# Mutational analysis of an antibody Fv against acyl carrier protein

The target is acyl carrier protein from Nostocales.

Target sequence: MSNAEQLNIERTVLELLEYFVCEAGQKPQLTDILIDDLKVDGDDFGMDFVLELQRKFQIKIPAKEWNEVFTVQDVVNLVKRFYQ

Starting Fv, with VH and VL each numbered sequentially from the first residue: VH: EVQLVESGGGLVQPGGSLRLSCAASEITLSNSYMRWVRQAPGKGLEWVSDIRHKGRTYYADSVKGRFSISRDNSKNTMYLQMSDLRAEDTAVYYCARVPPVFQPGRDVWGQGTTVTVSS VL: DIQMTQSPASLSASVGDRVTISCQASQDSIFILNWYQHKPGRAPKLLIFDADVLLTGVPSRFSGSGSGTHFTLTISSLQPEDIATYYCLQHDDRLVTFGGGTKVEIK

In silico complex, binder last:
């Protein structure tokens, strides 16, 4: 996987988290913890985020894979595993 | 504890209009991914409409152009505005929260409200 | 649009039997495939999320499998309380489709 592809995955994940999860003015970081720092738990935005992520990269990530995802970096790594 | 309650069903003539409500308690509908599902007498479940986290809406072909889904966050209530009603729209209408992938947990559905379209 | 063909339309089995219900998609574009149980006079109940994830509180005799265009729901030992109609539901990026349903009865 090229450096450009890796940066595109990172940028896209960060943009989608900013759109679906973050409060106005909050910028997500790769080191952020999804539950604690970004407050992902407790509503449906996780499903909408996942559907859009899968659409943008044209991938299918089984729901079970999300059980091991805790940080934004983990999201990026998960996308990398399923991308091509 | 967590509940969705549909209301607004009733008897209506063909070509008429009706608005269904889905009021939530102990769950916040703000930014929630919500769904309408219906079941006509003697038929299976049929998806009707979704409203996504950021308010984007989707409709089954059978209702597109006639039904409109919306959400009022200040009232913690989702709506289905139905227009140009037809006999085939006769059904029990359920509202539901789309389960999140991180915490699919116990799904949340209303008990249903009945719409009858008859002359 | 994706068509979901569910089979059989109905079945009758004895208590303790293994029951298998299938769901076939017309296209390989499904992102989420769920299984629901629906009893008359009640709201539908989610049993299986995304092909094979059993929800908390659902008996372990229920299981799901499949990918792509073919999915199954299995009840390893049918119980009287399992009398219901079962539906698969597919979710792609925009649209949602239920299968036609499988009515399960005890003989």

All structures here are computed models, and every change in binding is likewise a prediction, not a measurement.

## 1. VH V98N and VH V101E

Under VH V98N and V101E, affinity for the target is predicted to go down by a wide margin, and the starting Fv remains the parent. Both residues sit in CDR-H3. In the parent, Val98 packs against the target's Met47, and Val101 against its Met47, Val50, Ala63 and Trp66. The variant has no reliable modelled pose, so its new contacts cannot be read. A likely reason is that polar Asn and charged Glu suit this largely nonpolar surface poorly.

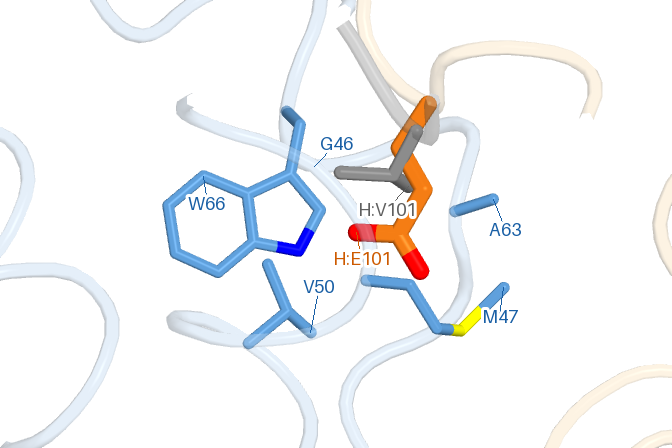
Close-up of VH V101E with target residues Met47, Val50, Ala63 and Trp66; the old side chain is gray, the new one orange and the target blue. Each close-up shows one of several predicted models, with close polar atoms joined by dashes; the text follows the consensus of the predictions, so the two can differ.

## 2. VH F102S and VL I32V

VH F102S with VL I32V on the binder: predicted binding is far down vs. the parent, which is retained. In the parent, Phe102 of CDR-H3 lies against the target's Val40, Gly46 and Trp66, while Ile32 of CDR-L1 touches its Met47. The model does not settle on a trustworthy pose for the variant. Ser is small and polar, so the loss of an aromatic surface beside Trp66 may contribute; the milder I32V is not tested alone.

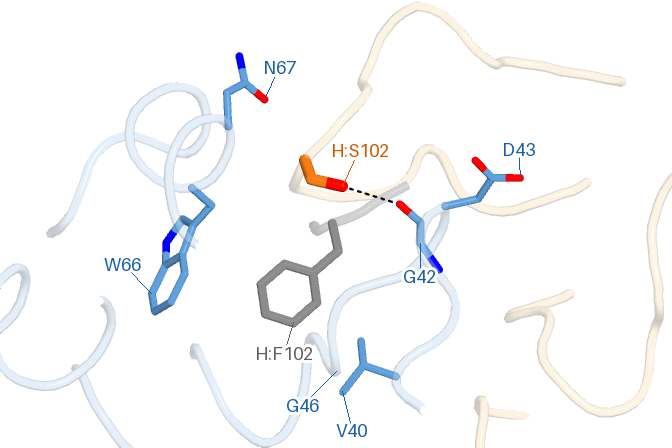
Close-up of VH F102S with target residues Val40, Gly46 and Trp66.

## 3. VH F102W and VL D92S

Regarding the target, the VH F102W and VL D92S variant is predicted to be a better binder than the parent, and it becomes the new parent. In CDR-H3, Trp102 keeps the contacts of Phe102 with the target's Gly46 and Trp66, and exchanges Val40 for Phe45. In CDR-L3, residue 92 only grazes the target's Leu51, as Asp or as Ser. The larger aromatic side chain plausibly helps, although the pair is not separated.

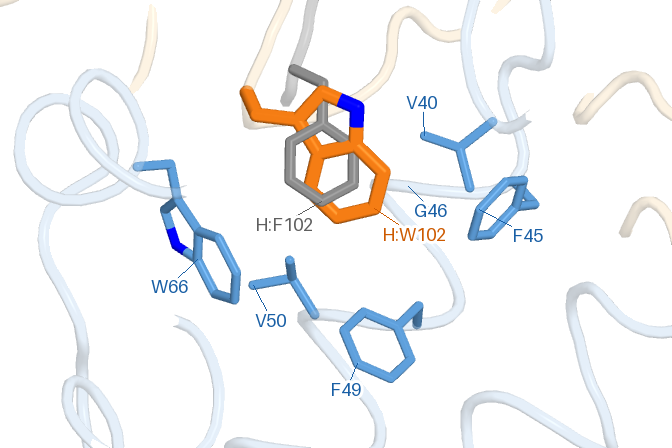
Close-up of VH F102W with target residues Phe45, Gly46 and Trp66.

## 4. VL H91Y and VL D93V

Shown here is this binder carrying VL H91Y and D93V, which is predicted to underperform the parent by far in binding the target; the parent is unchanged. Both positions are in CDR-L3. In the parent, His91 packs on the target's Met47 and Leu51, and Asp93 forms a salt bridge with its Arg55 while lying close to the like-charged Glu52. The variant's pose is too uncertain to show what replaces these contacts. Nonpolar Val cannot pair with Arg55, which may be part of the cost.

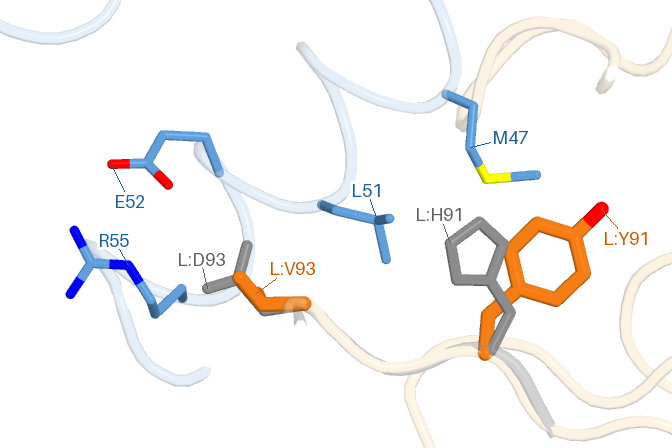
Close-up of VL H91Y and D93V, laid onto the earlier pose, with target residues Met47, Leu51, Glu52 and Arg55.

## 5. VH N31P and VL S92P

Under VH N31P and VL S92P, affinity for the target is predicted to go down sharply, and the parent stands. Asn31, in CDR-H1, has only slight contact with the target's Asp43 and Asp44, and Ser92, in CDR-L3, only slight contact with its Leu51. No dependable pose emerges for the variant. Such small contacts do not explain so large a drop; Pro restricts the backbone, so altered loop shape is a possible cause.

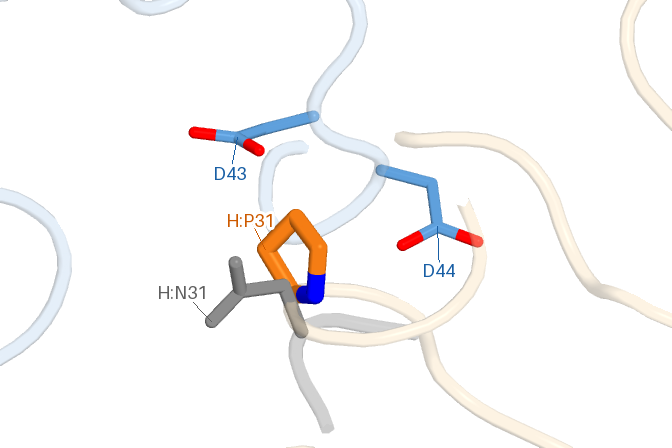
Close-up of VH N31P, laid onto the earlier pose, with target residues Asp43 and Asp44.

## 6. VL H91Q and VL D93H

VL H91Q with VL D93H on the binder: predicted binding is up vs. the parent, and the variant is carried forward. In CDR-L3, Gln91 keeps contact with the target's Leu51 but gives up Met47. His93 loses the salt bridge of Asp93 with the target's Arg55, yet hydrogen-bonds to both Arg55 and Glu52 and also packs on Leu51. Removing a negative charge from beside Glu52 may account for some of the gain, though H91Q could also contribute.

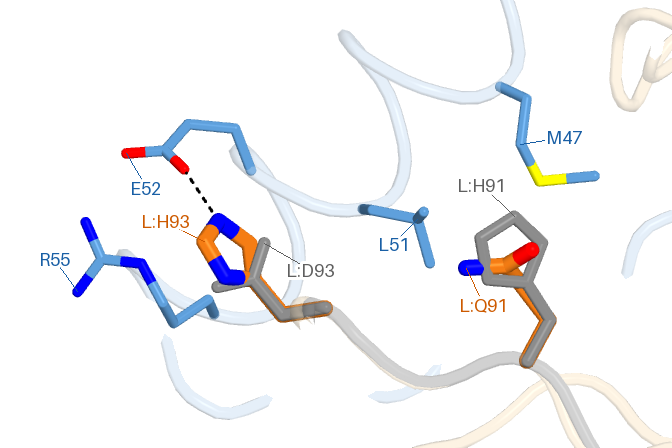
Close-up of VL H91Q and D93H with target residues Met47, Leu51, Glu52 and Arg55.

## 7. VH S32K and VL F31N

Regarding the target, the VH S32K and VL F31N variant is predicted to be a far worse binder than the parent, which is kept. In CDR-H1, Ser32 hydrogen-bonds to the target's Asp44; Lys32 loses this and only brushes Asp43. In CDR-L1, residue 31 makes marginal contact with the target's Lys60 before and after. Elsewhere, VH His53 loses its backbone hydrogen bond to Asp48. Lys has a suitable charge for this acidic patch, but may be too large for the place of Ser.

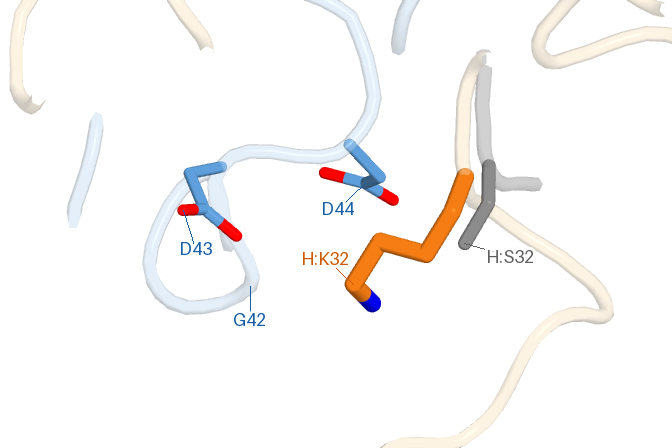
Close-up of VH S32K with target residues Asp43 and Asp44.

## 8. VH S32E and VH P99R

Shown here is this binder carrying VH S32E and P99R, which is predicted to fall far short of the parent in binding the target; the parent is not replaced. In CDR-H1, Glu32 loses the hydrogen bond of Ser32 and places a negative charge near the target's Asp44. In CDR-H3, Pro99 scarcely meets Met47, whereas Arg99 gains a salt bridge with Asp43. That gain does not rescue the variant, perhaps because of the repulsion at Glu32.

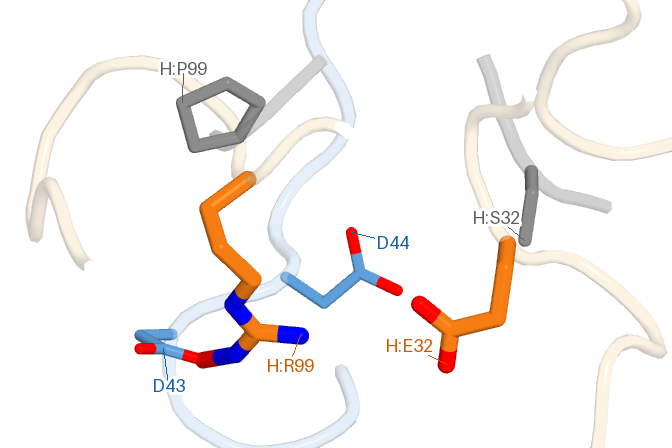
Close-up of VH S32E and P99R with target residues Asp43 and Asp44.

## 9. VH N31T and VL D52L

Under VH N31T and VL D52L, affinity for the target is predicted to go down by a large amount, leaving the parent in place. In CDR-L2, Asp52 forms a salt bridge with the target's Lys64, while Leu52 has no lasting contact. In CDR-H1, residue 31 has only faint contact either way, shifting from Asp44 and Phe45 to Asp43. The whole pose also moves. Loss of the charge pair is a plausible factor, since Leu cannot form one.

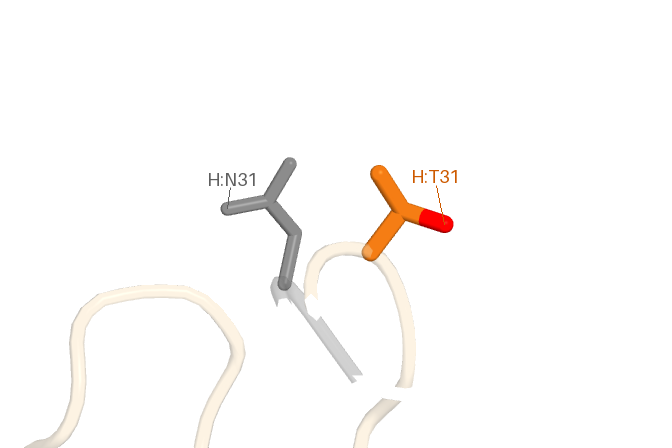
Close-up of VH N31T, with the old binder laid onto the new pose and no target residue close enough to be drawn.

## 10. VL F31R and VL D50Y

VL F31R with VL D50Y on the binder: predicted binding is far down vs. the parent, which is maintained. In the parent, Asp50 of CDR-L2 forms a salt bridge with the target's Lys60 and reaches the backbone of Ala63 through a side-chain hydrogen bond. Phe31 of CDR-L1 lies at the edge of Lys60. The variant's placement is unreliable. Near Lys60, a negative charge is removed and a positive one added, a combination likely to be unfavorable.

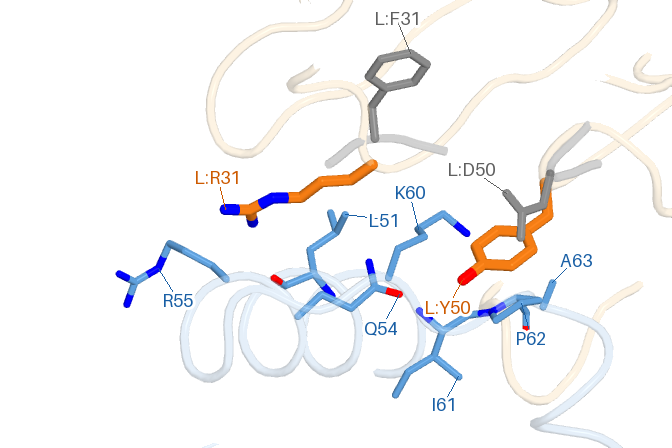
Close-up of VL F31R and D50Y, laid onto the earlier pose, with target residues including Lys60 and Ala63.

## 11. VH T28W and VH Y33R

Regarding the target, the VH T28W and Y33R variant is predicted to be a much worse binder than the parent, which is unchanged. Both residues belong to CDR-H1. Thr28 has no steady contact with the target, whereas Tyr33 packs on its Met47 and Asp48. No usable pose is obtained for the variant. Arg could in principle attract Asp48, but it lacks the aromatic ring that Tyr33 sets against Met47, a possible reason for the loss.

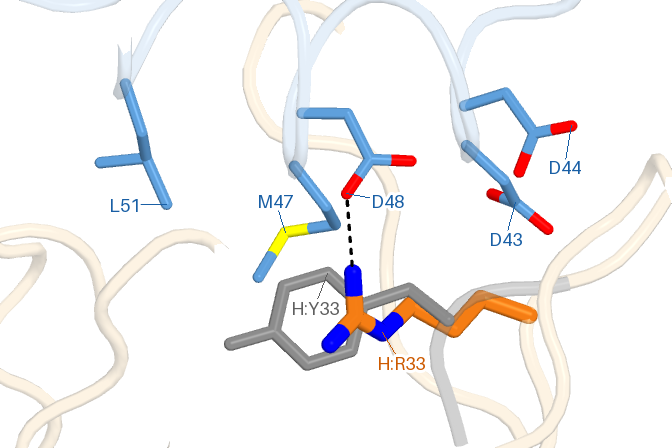
Close-up of VH Y33R with target residues Asp44, Met47 and Asp48.

## 12. VL I30H and VL S92F

Shown here is this binder carrying VL I30H and S92F, which is predicted to underperform the parent heavily in binding the target; the parent persists. Ile30, in CDR-L1, packs on the target's Gln54, Gln58, Ile59 and Lys60, while Ser92, in CDR-L3, makes only passing contact with Leu51. The variant yields no pose worth interpreting. His is more polar than Ile and may suit the contact with Ile59 less well; Phe92 may also be too bulky.

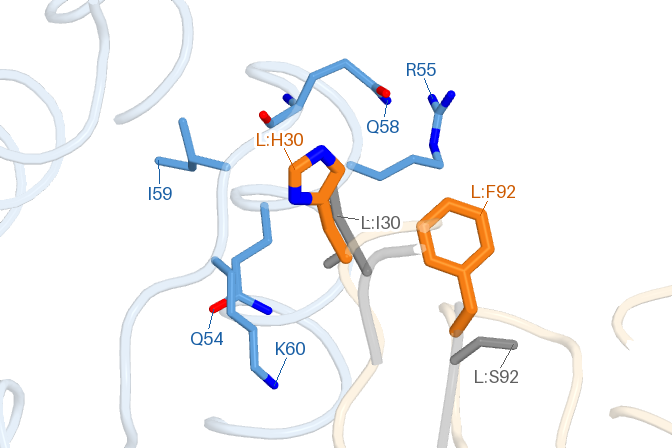
Close-up of VL I30H and S92F with target residues Gln54, Gln58, Ile59 and Lys60.

## 13. VH R97S and VL I30T

Under VH R97S and VL I30T, affinity for the target is predicted to go down markedly, and the parent is again retained. Arg97 of CDR-H3 has slight contact with the target's Asp44; Ile30 of CDR-L1 has the broad contact described above. The variant's modelled position is not trustworthy. The mutations remove a positive charge near an acidic residue and shrink a nonpolar side chain, and either may matter.

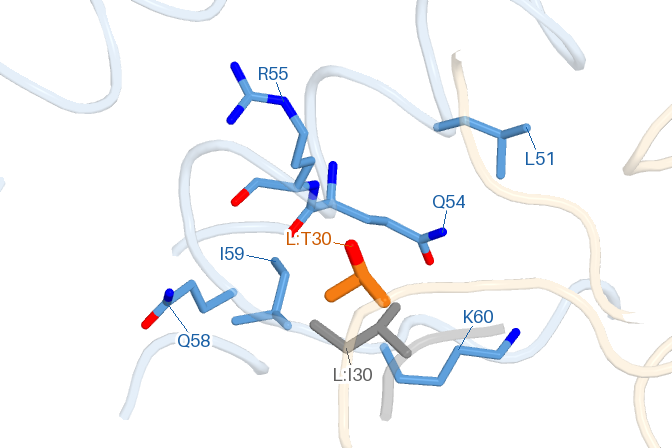
Close-up of VL I30T with target residues Gln54, Gln58, Ile59 and Lys60.

## 14. VH R52Y and VL D52E

VH R52Y with VL D52E on the binder: predicted binding is down vs. the parent, plainly though not drastically, and the parent stays. In CDR-H2, Arg52 forms a salt bridge with the target's Asp48; Tyr52 still packs on Asp48 and adds Met47, but cannot form that charge pair. In CDR-L2, Glu52 preserves the salt bridge of Asp52 with Lys64. The lost charge pair in VH is therefore the likelier cause.

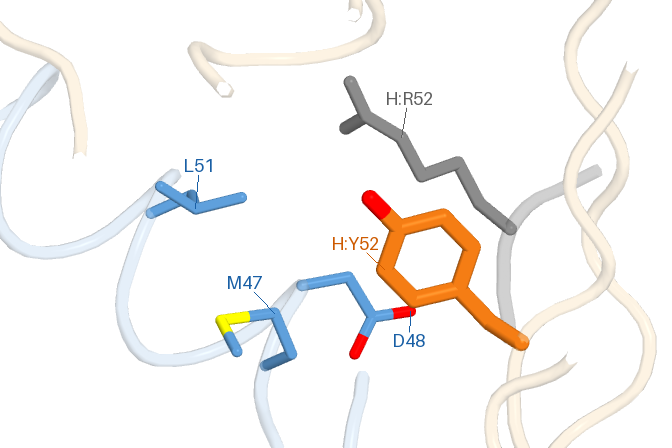
Close-up of VH R52Y with target residues Met47 and Asp48.

## 15. VH N31G and VL H93W

Regarding the target, the VH N31G and VL H93W variant is predicted to be a far worse binder than the parent, which is not displaced. Asn31 of CDR-H1 barely meets the target's Asp44 and Phe45. His93 of CDR-L3 packs on Leu51, Glu52 and Arg55, with hydrogen bonds to the latter two. The variant has no settled pose. Trp is much larger than His and may not fit the same space.

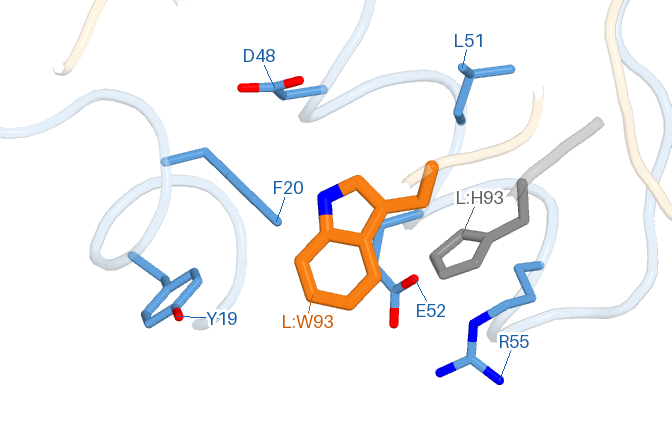
Close-up of VL H93W with target residues Leu51, Glu52 and Arg55.

## 16. VH Y33S and VL I30L

Shown here is this binder carrying VH Y33S and VL I30L, which is predicted to underperform the parent by a wide margin in binding the target; the parent holds. In CDR-H1, Ser33 retains only weak contact with the target's Asp44 and Met47. In CDR-L1, Leu30 keeps Gln58 and Ile59 but loses Gln54 and Lys60. The small Ser probably leaves much of the Tyr surface unreplaced.

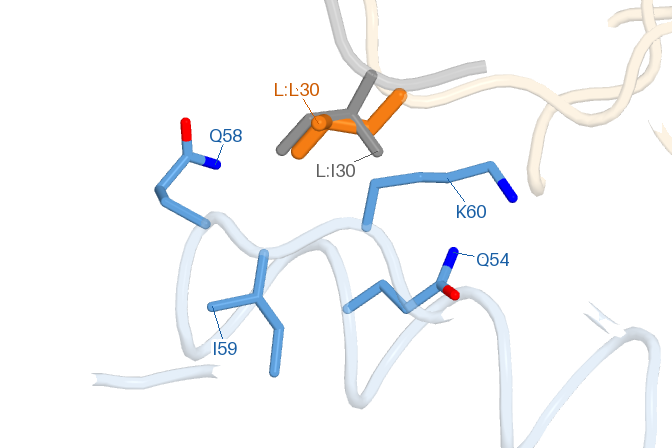
Close-up of VL I30L with target residues Gln54, Gln58, Ile59 and Lys60.

## 17. VH Y33W and VL S92G

Under VH Y33W and VL S92G, affinity for the target is predicted to go down strongly, so the parent remains. Trp33 of CDR-H1 packs on the target's Met47 and Asp48 just as Tyr33 does, and residue 92 of CDR-L3 still only skims Leu51. Nearby, however, VH Ser32 loses its hydrogen bond to Asp44, and His53 its backbone hydrogen bond to Asp48. The direct contacts do not explain the result; the bulk of Trp may disturb its neighbors.

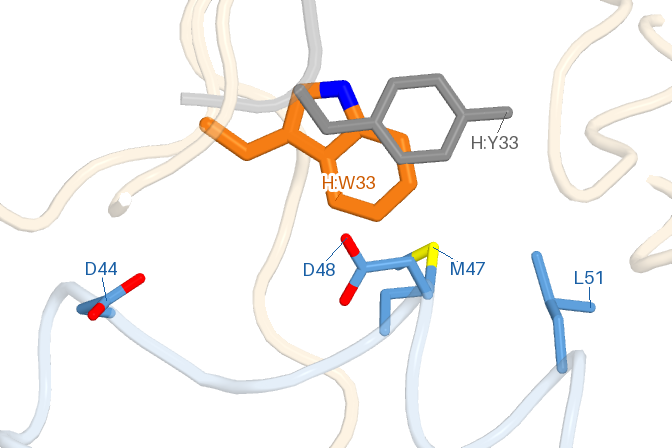
Close-up of VH Y33W with target residues Asp44, Met47 and Asp48.

## 18. VH Q103D and VL V53I

VH Q103D with VL V53I on the binder: predicted binding is up vs. the parent, and this variant replaces it. Residue 103 of CDR-H3 has no steady target contact as Gln or as Asp. In CDR-L2, Ile53 keeps the contact of Val53 with the target's Lys64 and adds Ala63. VH Asn31 also gains backbone-to-backbone hydrogen bonds with Asp43 and Asp44, although Ser32 loses its bond to Asp44. The slightly larger nonpolar Ile plausibly helps, but the effect of Q103D remains unresolved.

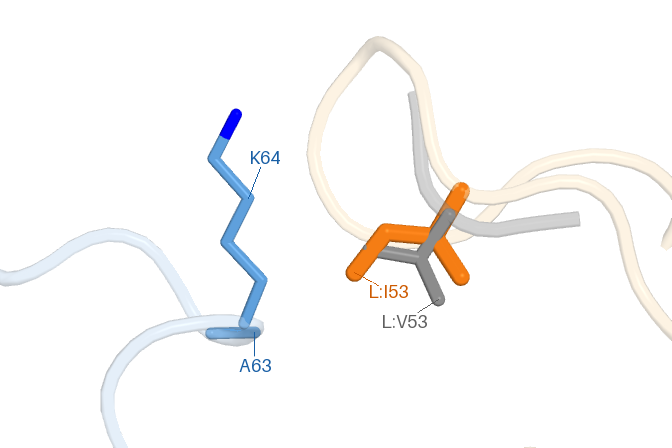
Close-up of VL V53I with target residues Ala63 and Lys64.

## The overall best design

The last variant is the overall best, and it is predicted to bind far better than the starting Fv. It combines F102W and Q103D in VH with V53I, H91Q, D92S and D93H in VL.

Final Fv: VH: EVQLVESGGGLVQPGGSLRLSCAASEITLSNSYMRWVRQAPGKGLEWVSDIRHKGRTYYADSVKGRFSISRDNSKNTMYLQMSDLRAEDTAVYYCARVPPVWDPGRDVWGQGTTVTVSS VL: DIQMTQSPASLSASVGDRVTISCQASQDSIFILNWYQHKPGRAPKLLIFDADILLTGVPSRFSGSGSGTHFTLTISSLQPEDIATYYCLQQSHRLVTFGGGTKVEIK

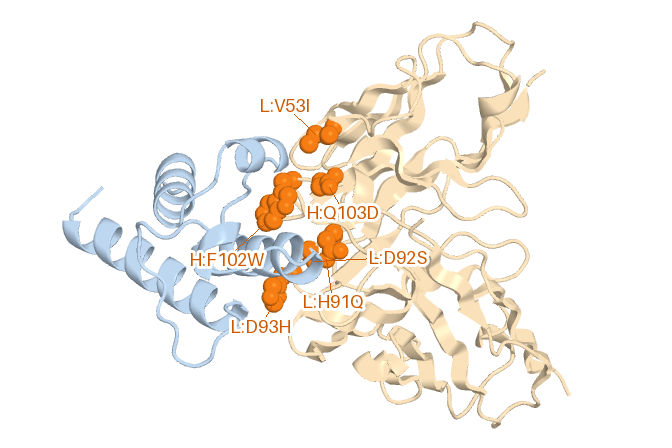
The whole final complex, with the target in pale blue, the binder in pale orange and the side chains that differ from the start as orange spheres.

## What this target wants from a binder

The predictions favor a nonpolar, partly aromatic center framed by matched charges. In VH, Val98, Val101 and Trp102 cover the target's Met47, Val50 and Trp66. A large aromatic residue is favored at 102, and polar replacements at these positions are best avoided. Tyr33 appears hard to replace: Arg, Ser and Trp all accompany large predicted losses, although each is tested with a second mutation.

Around this center, the target's acidic residues favor positive partners. In the final model, VH Arg52 pairs with Asp48, Arg56 with Asp48 and Glu52, and Arg97 and Arg106 with Asp43. Charge alone is not enough, since both Lys and Glu at VH 32 coincide with large losses; a small side chain seems safer there. On the opposite side, VL Asp50 and Asp52 suit the target's Lys60 and Lys64.

In VL, the predictions favor Ile at 30, where His, Thr and Leu all appear in much weaker variants, and Ile at 53. His93 can address both Glu52 and Arg55, whereas Val and Trp there accompany large losses. Positions with little contact still call for caution: Pro, Thr or Gly at VH 31, and Pro, Phe or Gly at VL 92, all occur in much weaker variants. Because every variant carries two mutations, these preferences remain provisional until each is tested alone.